Designing a minibinder for a tetratricopeptide repeat protein

The starting design is a 63-residue minibinder that lays two helices and their connecting loop across the helices of its target, a tetratricopeptide repeat protein from Aphanizomenonaceae. All structures and binding effects described here are computed, and none has been measured.

Target: QAIKLNPNYAQAYINRGDVYYNQHKWDLALADYTQAIKLNPNYAQAYINRGSVYYNQHKWDLALAHYTEAIKLNPNYADAYYGRGNVYYNQQKWDLALAHYTEAIKLNSNHANAYNNRGRIYSQLGDINKARENFQRAAQLFRIQGDTAAYQETIKLLNSL

Starting binder: MSLFDFYANGKIYTYEEFAAELRELFEYLRKVAESEGYGISDEEIEEELKEEYEAYKKAIKEQ

Co-folded model of the target and the binder:
Amino acid sequence: QAIKLNPNYAQAYINRGDVYYNQHKWDLALADYTQAIKLNPNYAQAYINRGSVYYNQHKWDLALAHYTEAIKLNPNYADAYYGRGNVYYNQQKWDLALAHYTEAIKLNSNHANAYNNRGRIYSQLGDINKARENFQRAAQLFRIQGDTAAYQETIKLLNSL
Amino acid sequence: MSLFDFYANGKIYTYEEFAAELRELFEYLRKVAESEGYGISDEEIEEELKEEYEAYKKAIKEQ
């Protein structure tokens, strides 16, 4: 009801979609993100968010297409490169994932998840020194950001090197 | 152009049309990977472009 009363309806749909996303209610999240795109087809965040639903459904091709659209709309949107990186990581395409996470970090040097996942790639590739550096930076950022669960997971990764 | 905007146009783009902008992105990202000491081969880029094009066509048909 409050969404319909807000003149900036696209953002309100994103916000409600995010609630459904966090509840794993994928169909409801998709519906809200789709409405956000309908109201503002140049809204790069909405394509990232809908792509992330497809990513969680293992619909890699749809996820990639959405993240690519977000890059087209805003080539400096770090989360879009991070999203593409995640798809390539799940496909074990390490070089492509590495490049995308690196670009996400260049665009947002505080992107803790991108550092963490790039660390996982470096560990997979046997570059232990770079893996350590990336995990250390991710842990520092997760701690500062108050993400205790992510911090603890990253510390486990760091200790297992 | 998003996958879902293809409906409005009523047209499936050719591989060359689809791939041109995405190839530029991959060429840029190859340089980014090189800055970290890792490479992306021409073959890997072309294979990925073909895979994404086939997925694009499939998504259009399923719409």

The binder's first helix rests Phe26 and Leu29 on the target surface around Tyr88, Leu96 and Ala99. Binder Glu36 and Tyr38 reach toward target Tyr122, while the second helix runs past target Arg84 and Asp61. Each candidate below alters the best design so far, and every change is to the binder.

1. Problem: Glu36, in the first helix, forms salt bridges with target Arg118 and Lys130, hydrogen-bonds to Tyr122 and the Lys130 backbone, and touches Thr102. Does E36L retain, exceed or fall short of the starting design's binding? Solution: It is predicted to fall far short, with no reliable bound arrangement. Leucine can neither pair with charges nor accept side-chain hydrogen bonds, which probably explains the loss.

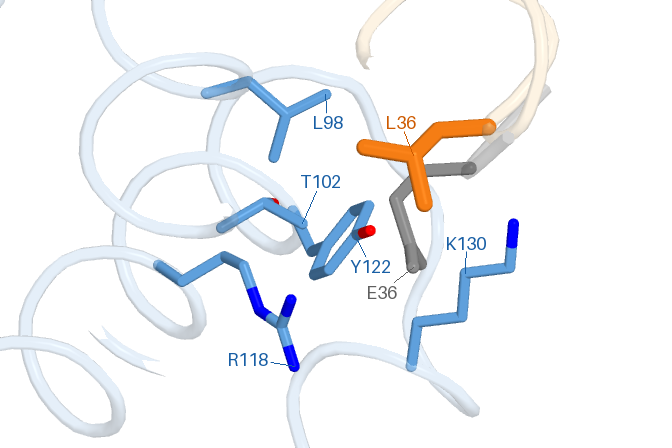
E36L beside target Arg118, Tyr122 and Lys130, with the old side chain gray, the new one orange and target residues blue. The close-ups each come from a single predicted structure, whose polar contacts are dashed; the text follows the consensus of the predictions, so the two can differ.

2. Problem: Leu29, also in the first helix, sits against target Tyr81, Ala99, His100 and Glu103. Does L29R make the binder stick better? Solution: No, predicted binding is much worse, and the model cannot place the binder with confidence. Despite the nearby Glu103, a long, charged side chain seems ill suited to this snug site.

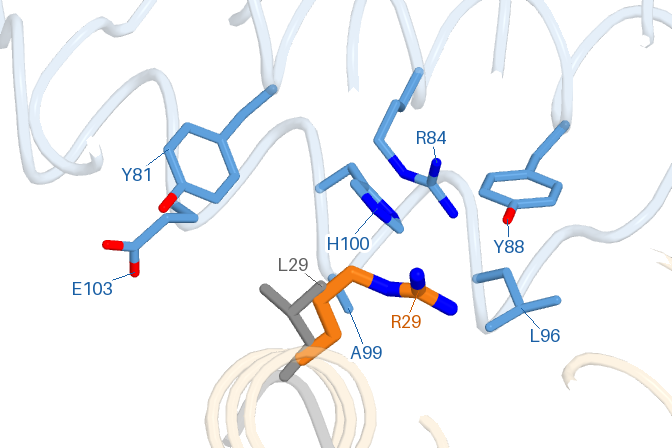
L29R, laid onto the earlier pose, among target Tyr81, Ala99, His100 and Glu103.

3. Problem: Phe26 in the first helix and Glu48 in the second both lie on target Tyr88 and Leu96. Glu48 also hydrogen-bonds to Tyr88 and pairs with Lys93, while Ala59, farther along, grazes target Leu62. Are F26W, E48Q and A59M together likely to strengthen binding? Solution: Yes, a gain is predicted, and all three are carried forward. Trp26 additionally reaches target His100, Met59 covers Ala65 and His66, and Gln48 keeps its hydrogen bond without the salt bridge. Binder Lys58 now pairs with target Asp61. Larger nonpolar side chains may bury more surface, though no single change can be credited.

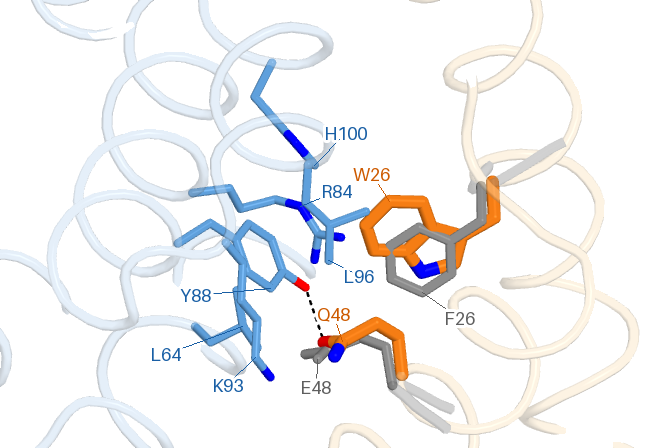
E48Q and F26W near target Tyr88, Lys93, Leu96 and His100.

4. Problem: Ala55, in the second helix, touches target Asp61. Could you say whether A55P is a favourable change? Solution: It is predicted to be highly unfavourable. Pro55 still touches Asp61, but the binder shifts and its Lys58 loses hold of target Asp61 and Leu62. Proline lacks the backbone hydrogen that a helix needs, so it probably distorts this one.

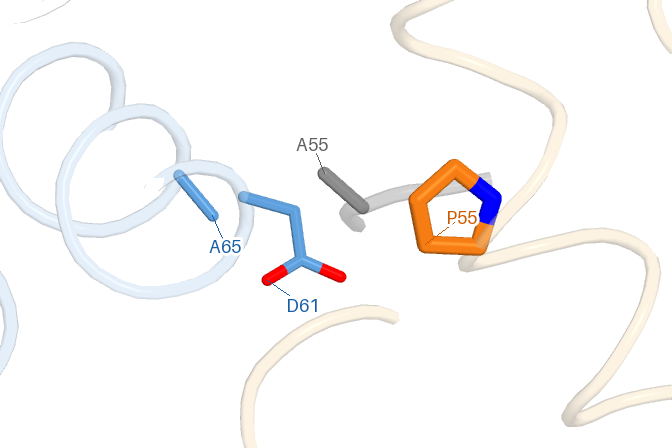
A55P beside target Asp61 and Ala65.

5. Problem: Tyr28, in the first helix, hydrogen-bonds to target Glu103 and Lys106, and Glu36 to Tyr122 and Lys130. Glu52, in the second, pairs with target Arg84, bonds to Thr68 and Tyr88, and touches Leu64. Is a candidate with Y28H, E36A and E52Q expected to keep, gain or lose binding? Solution: It is expected to lose a great deal. His28 holds only Glu103, Gln52 holds only Tyr88, and Ala36 hardly reaches the target. Thinning several polar networks at once is the likely cause.

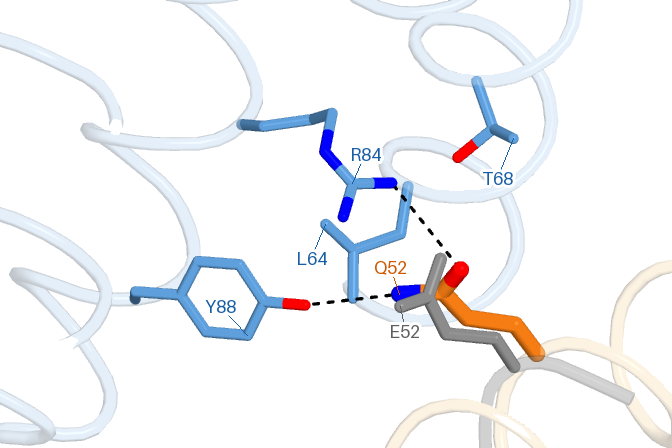
E52Q near target Leu64, Thr68, Arg84 and Tyr88.

6. Problem: In the second helix, Glu44 lies near the like charge of target Asp95, and Met59 covers Ala65 and His66. With E44K and M59E, does binding match, exceed or fall short of the best design so far? Solution: It is predicted to fall short. Lys44 makes a salt bridge with Asp95, but Glu59 finds no lasting contact. Losing the methionine's packing may outweigh the new charge pair.

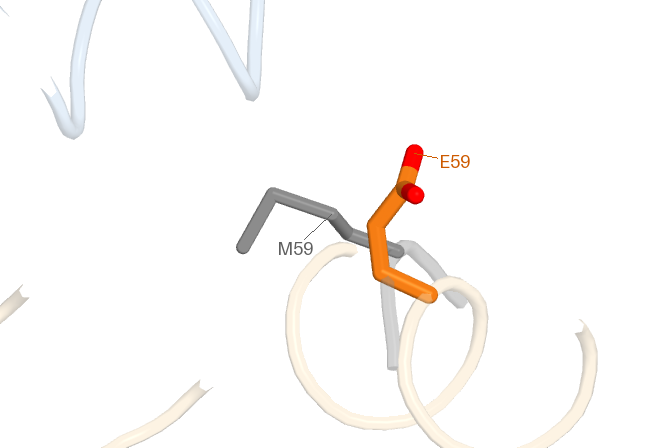
M59E, with the old binder laid onto the new pose and no target residue close enough to draw.

7. Problem: Tyr7, in the binder's opening loop, rests on target Pro41. Does Y7R help the binder stick? Solution: Yes, predicted binding improves, and the change is kept. Arg7 only brushes target Glu69. A positive charge may suit that acidic neighbour, but so faint a contact does not establish the reason.

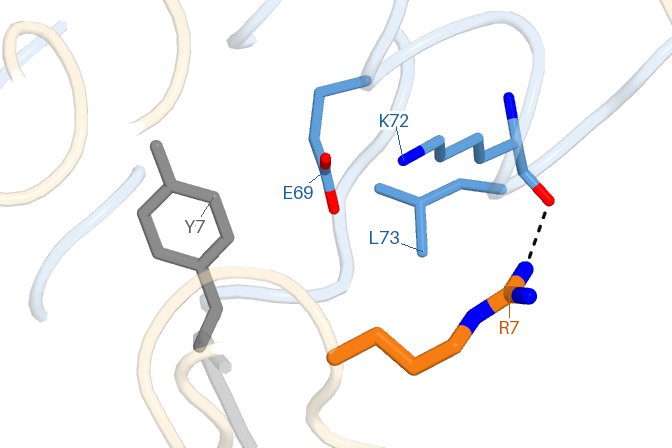
Y7R, with the old binder laid onto the new pose, near target Glu69, Lys72 and Leu73.

8. Problem: Tyr38, in the connecting loop, lies on target Leu98, Tyr122 and Leu125 and hydrogen-bonds to Asp127. Is Y38F likely to strengthen binding? Solution: No, it is predicted to weaken it sharply. Phe38 keeps the packing but lacks the hydroxyl, which suggests that the bond to Asp127 matters greatly.

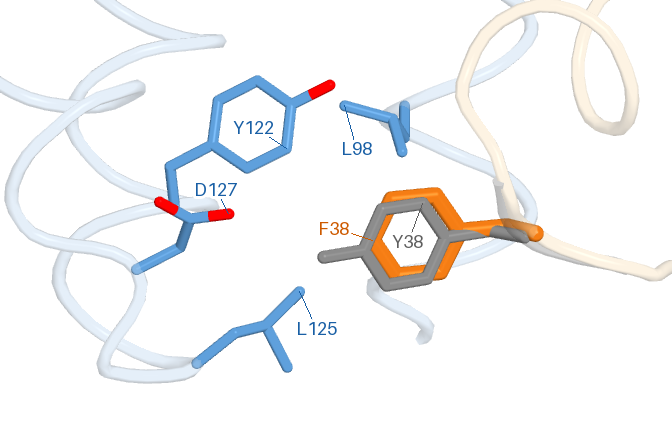
Y38F among target Leu98, Tyr122, Leu125 and Asp127.

9. Problem: Glu21, in the first helix, grazes target Lys72, and Glu44 still faces Asp95. Would you call E21R with E44H favourable? Solution: The prediction is unfavourable. His44 settles on target Leu96, while Arg21 has no stable partner. Arginine may be unwelcome near Lys72, but the contacts leave the loss largely unexplained.

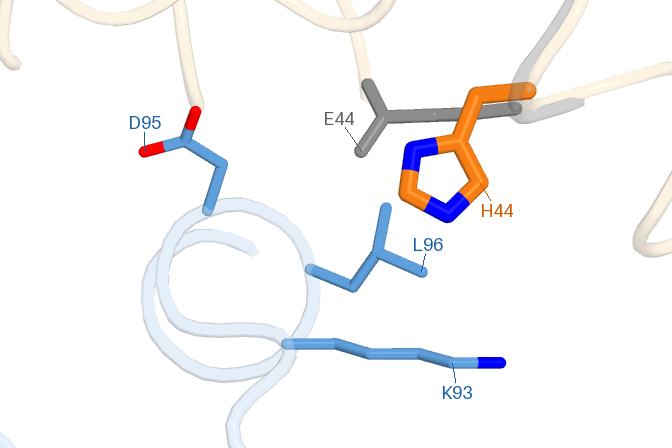
E44H near target Lys93, Asp95 and Leu96.

10. Problem: Glu52 engages target Leu64, Thr68, Arg84 and Tyr88, while Tyr56, a helical turn away, just reaches Ala65. Should E52Y with Y56N keep, gain or lose binding? Solution: A large loss is expected. Tyr52 lies on Ala65 and Thr68 without the salt bridge or hydrogen bonds, and Asn56 skims target Glu69. Packing seems a poor substitute for the charge pair, although Y56N may share the blame.

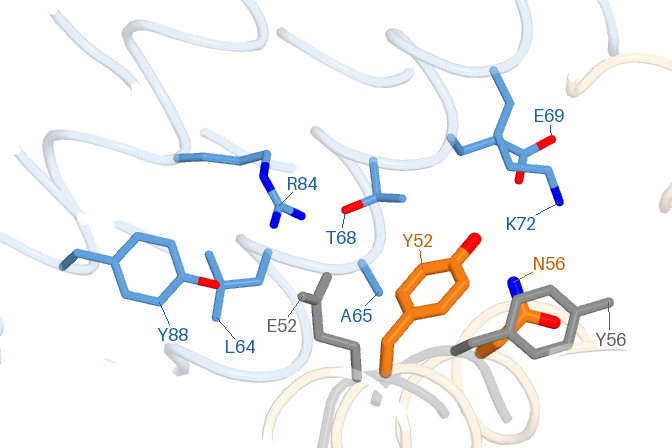
E52Y and Y56N near target Ala65, Thr68, Glu69, Arg84 and Tyr88.

11. Problem: In the second helix, Glu52 pairs with target Arg84, and Lys58 pairs with Asp61 and touches Leu62. How does a candidate with E52F and K58A compare with the best design so far? Solution: Its predicted binding falls far short. Phe52 covers target Leu64, Ala65 and Thr68, Ala58 makes no steady contact, and the binder shifts. The two lost salt bridges probably helped hold this helix in register.

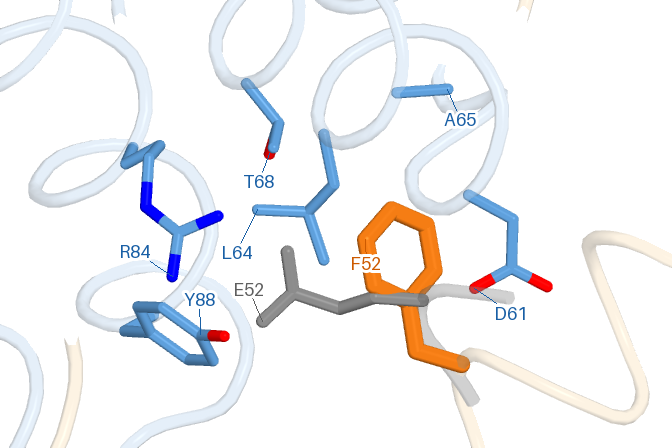
E52F near target Leu64, Ala65, Thr68 and Arg84.

12. Problem: In the connecting loop, Tyr38 spans target Leu98, Tyr122, Leu125 and Asp127, and Ile40 rests on Leu96. Do Y38Q and I40L make the binder stick better? Solution: No, modelled binding is much worse. Gln38 loses Tyr122 and Asp127, while Leu40 adds a contact with target Asp95. The missing bond to Asp127 echoes Y38F, but this pair cannot separate the two effects.

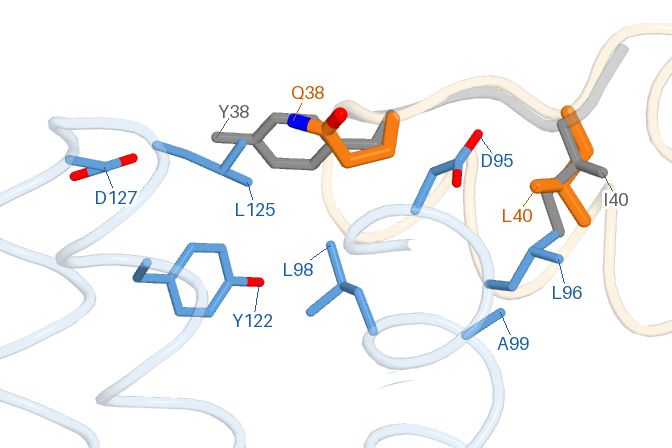
Y38Q and I40L near target Asp95, Leu96, Tyr122 and Asp127.

13. Problem: Toward the end of the second helix, Met59 covers target Ala65 and His66, and Glu62 touches target Leu62. Are M59A and E62R likely to strengthen binding? Solution: No, a marked weakening is predicted. Both new residues merely graze Leu62, and binder Lys58 loses its contact there. This end of the helix appears to lose its grip, through either change or both.

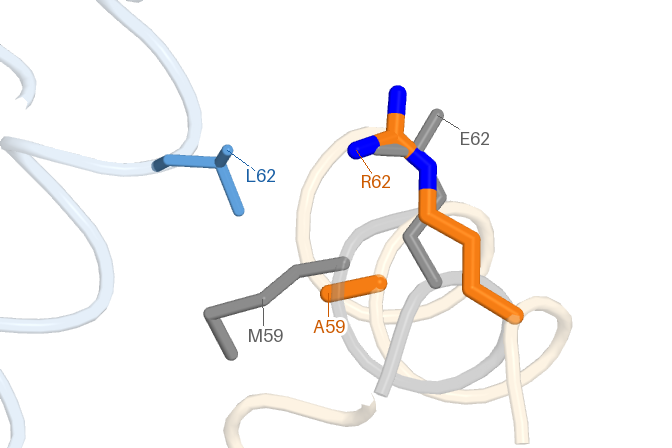
M59A and E62R, with the old binder laid onto the new pose, beside target Leu62.

14. Problem: Ile40, in the connecting loop, rests on target Leu96. Is I40L favourable on its own? Solution: No, it is computed to be strongly unfavourable. Leu40 touches both Leu96 and Asp95, so its contacts do not explain the drop. Isoleucine branches closer to the backbone and may support the loop's shape better. This change could also account for much of the loss in candidate 12.

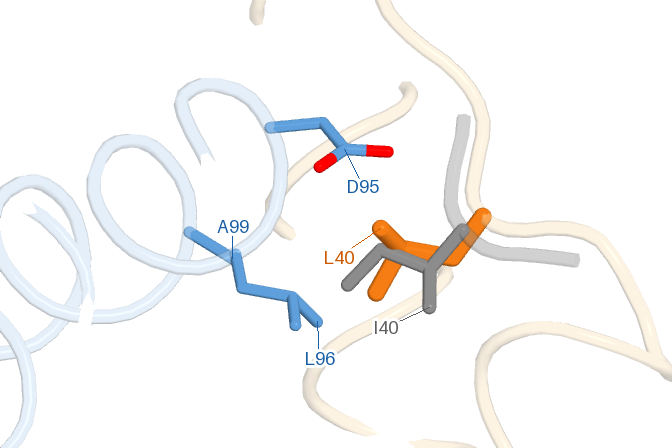
I40L beside target Asp95, Leu96 and Ala99.

15. Problem: In the opening loop, Phe6 has no lasting target contact and Tyr13 brushes target Lys72. Are F6S and Y13S expected to keep, gain or lose binding? Solution: A gain is expected, and both changes are carried forward. Neither serine holds the target, so direct contacts offer no explanation. Small polar residues may suit this loop better than aromatic rings.

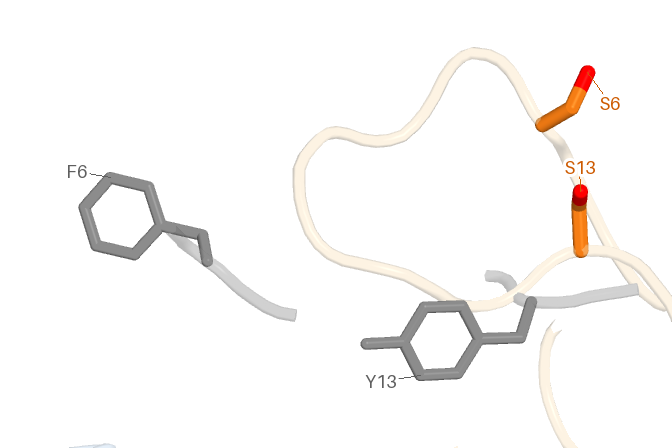
F6S and Y13S, with the old binder laid onto the new pose and no target residue close enough to draw.

16. Problem: Leu29 now lies on target Ala99, His100 and Glu103, Glu36 bonds to Tyr122 and Lys130, and Glu52 engages Thr68 and Arg84. Does a candidate with L29Q, E36K and E52Y retain, exceed or fall short of the best design so far? Solution: Predicted binding falls far short, and no trustworthy complex emerges. A nonpolar contact turns polar, a positive charge lands by Lys130, and the partner of Arg84 disappears. Any of these could be responsible.

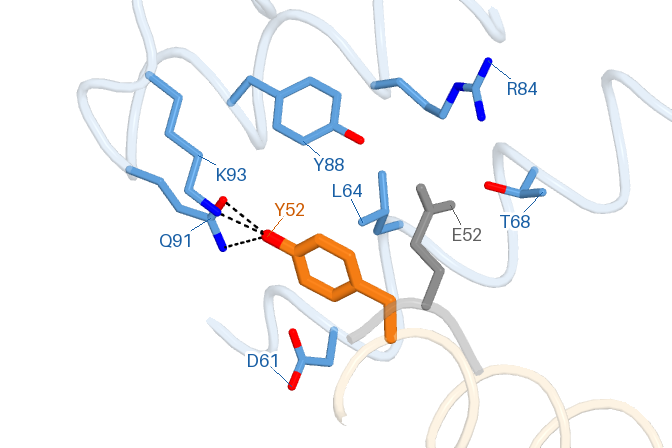
E52Y near target Thr68, Arg84 and Tyr88.

17. Problem: Glu36 touches target Thr102 and hydrogen-bonds to Tyr122 and the Lys130 backbone. Does E36W make the binder stick better? Solution: No, predicted binding is far worse, with no dependable placement. As with leucine, the site seems to miss the carboxylate, and the bulky ring may also crowd it.

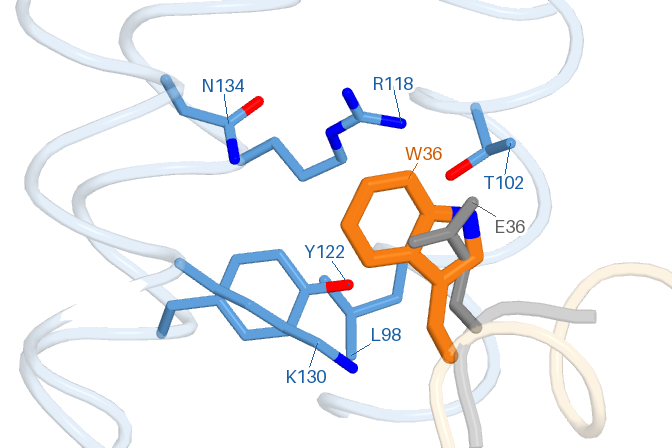
E36W among target Thr102, Arg118, Tyr122 and Lys130.

18. Problem: Ile40 rests on target Leu96 and Lys58 pairs with Asp61. Both Lys58 and Glu62 touch target Leu62, and Glu62 also bonds to Tyr54. Are I40W, K58R and E62R likely to strengthen binding? Solution: No, they are predicted to weaken it greatly. Trp40 adds contacts with target Asp95 and Ala99, and Arg58 keeps the salt bridge, but Arg62 loses Tyr54. Binder Glu36 also loses its bond to Lys130, and Tyr38 leaves Tyr122. The large ring may displace the loop, though the changes are not separated.

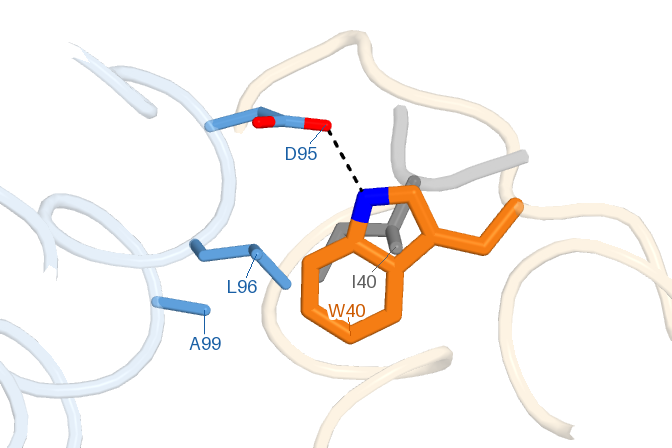
I40W beside target Asp95, Leu96 and Ala99.

The best design overall is candidate 15, carrying F6S, Y7R, Y13S, F26W, E48Q and A59M. Its predicted binding is far better than the starting design's, and its interface is modelled with confidence.

Final binder: MSLFDSRANGKISTYEEFAAELRELWEYLRKVAESEGYGISDEEIEEQLKEEYEAYKKMIKEQ

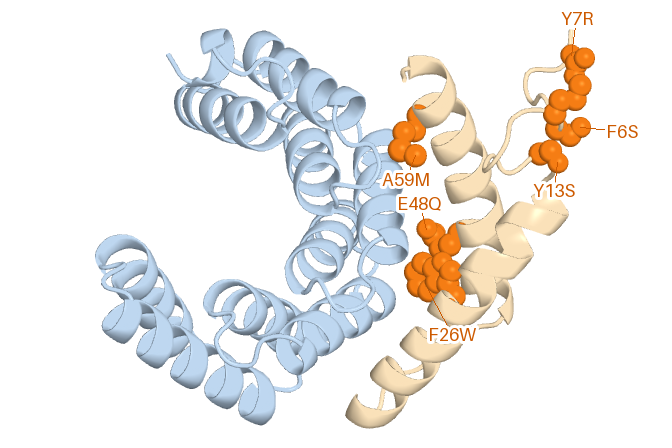
The final complex, with the target pale blue, the binder pale orange and side chains that differ from the start as orange spheres.

For this target, the predictions favour a nonpolar centre held by well-placed polar groups. The single changes argue for leucine at binder position 29 against target Ala99 and His100, glutamate at 36 by Tyr122 and Lys130, tyrosine at 38 with its hydroxyl on Asp127, and isoleucine at 40 over Leu96.

Grouped changes give less certain support to binder Trp26 and Gln48 over target Tyr88 and Leu96, Tyr28 by Glu103 and Lys106, and Met59 on Ala65 and His66. The same holds for binder Glu52, Lys58 and Glu62, facing target Arg84, Asp61 and Tyr54 respectively. In the opening loop, the predictions prefer arginine at 7 and serines at 6 and 13 to the original aromatics.

They disfavour a positive charge at 29, proline at 55, and trading the polar groups at 36, 38 or 52 for nonpolar packing. An added contact often comes with weaker predicted binding, so judge each change by what it gives up as well.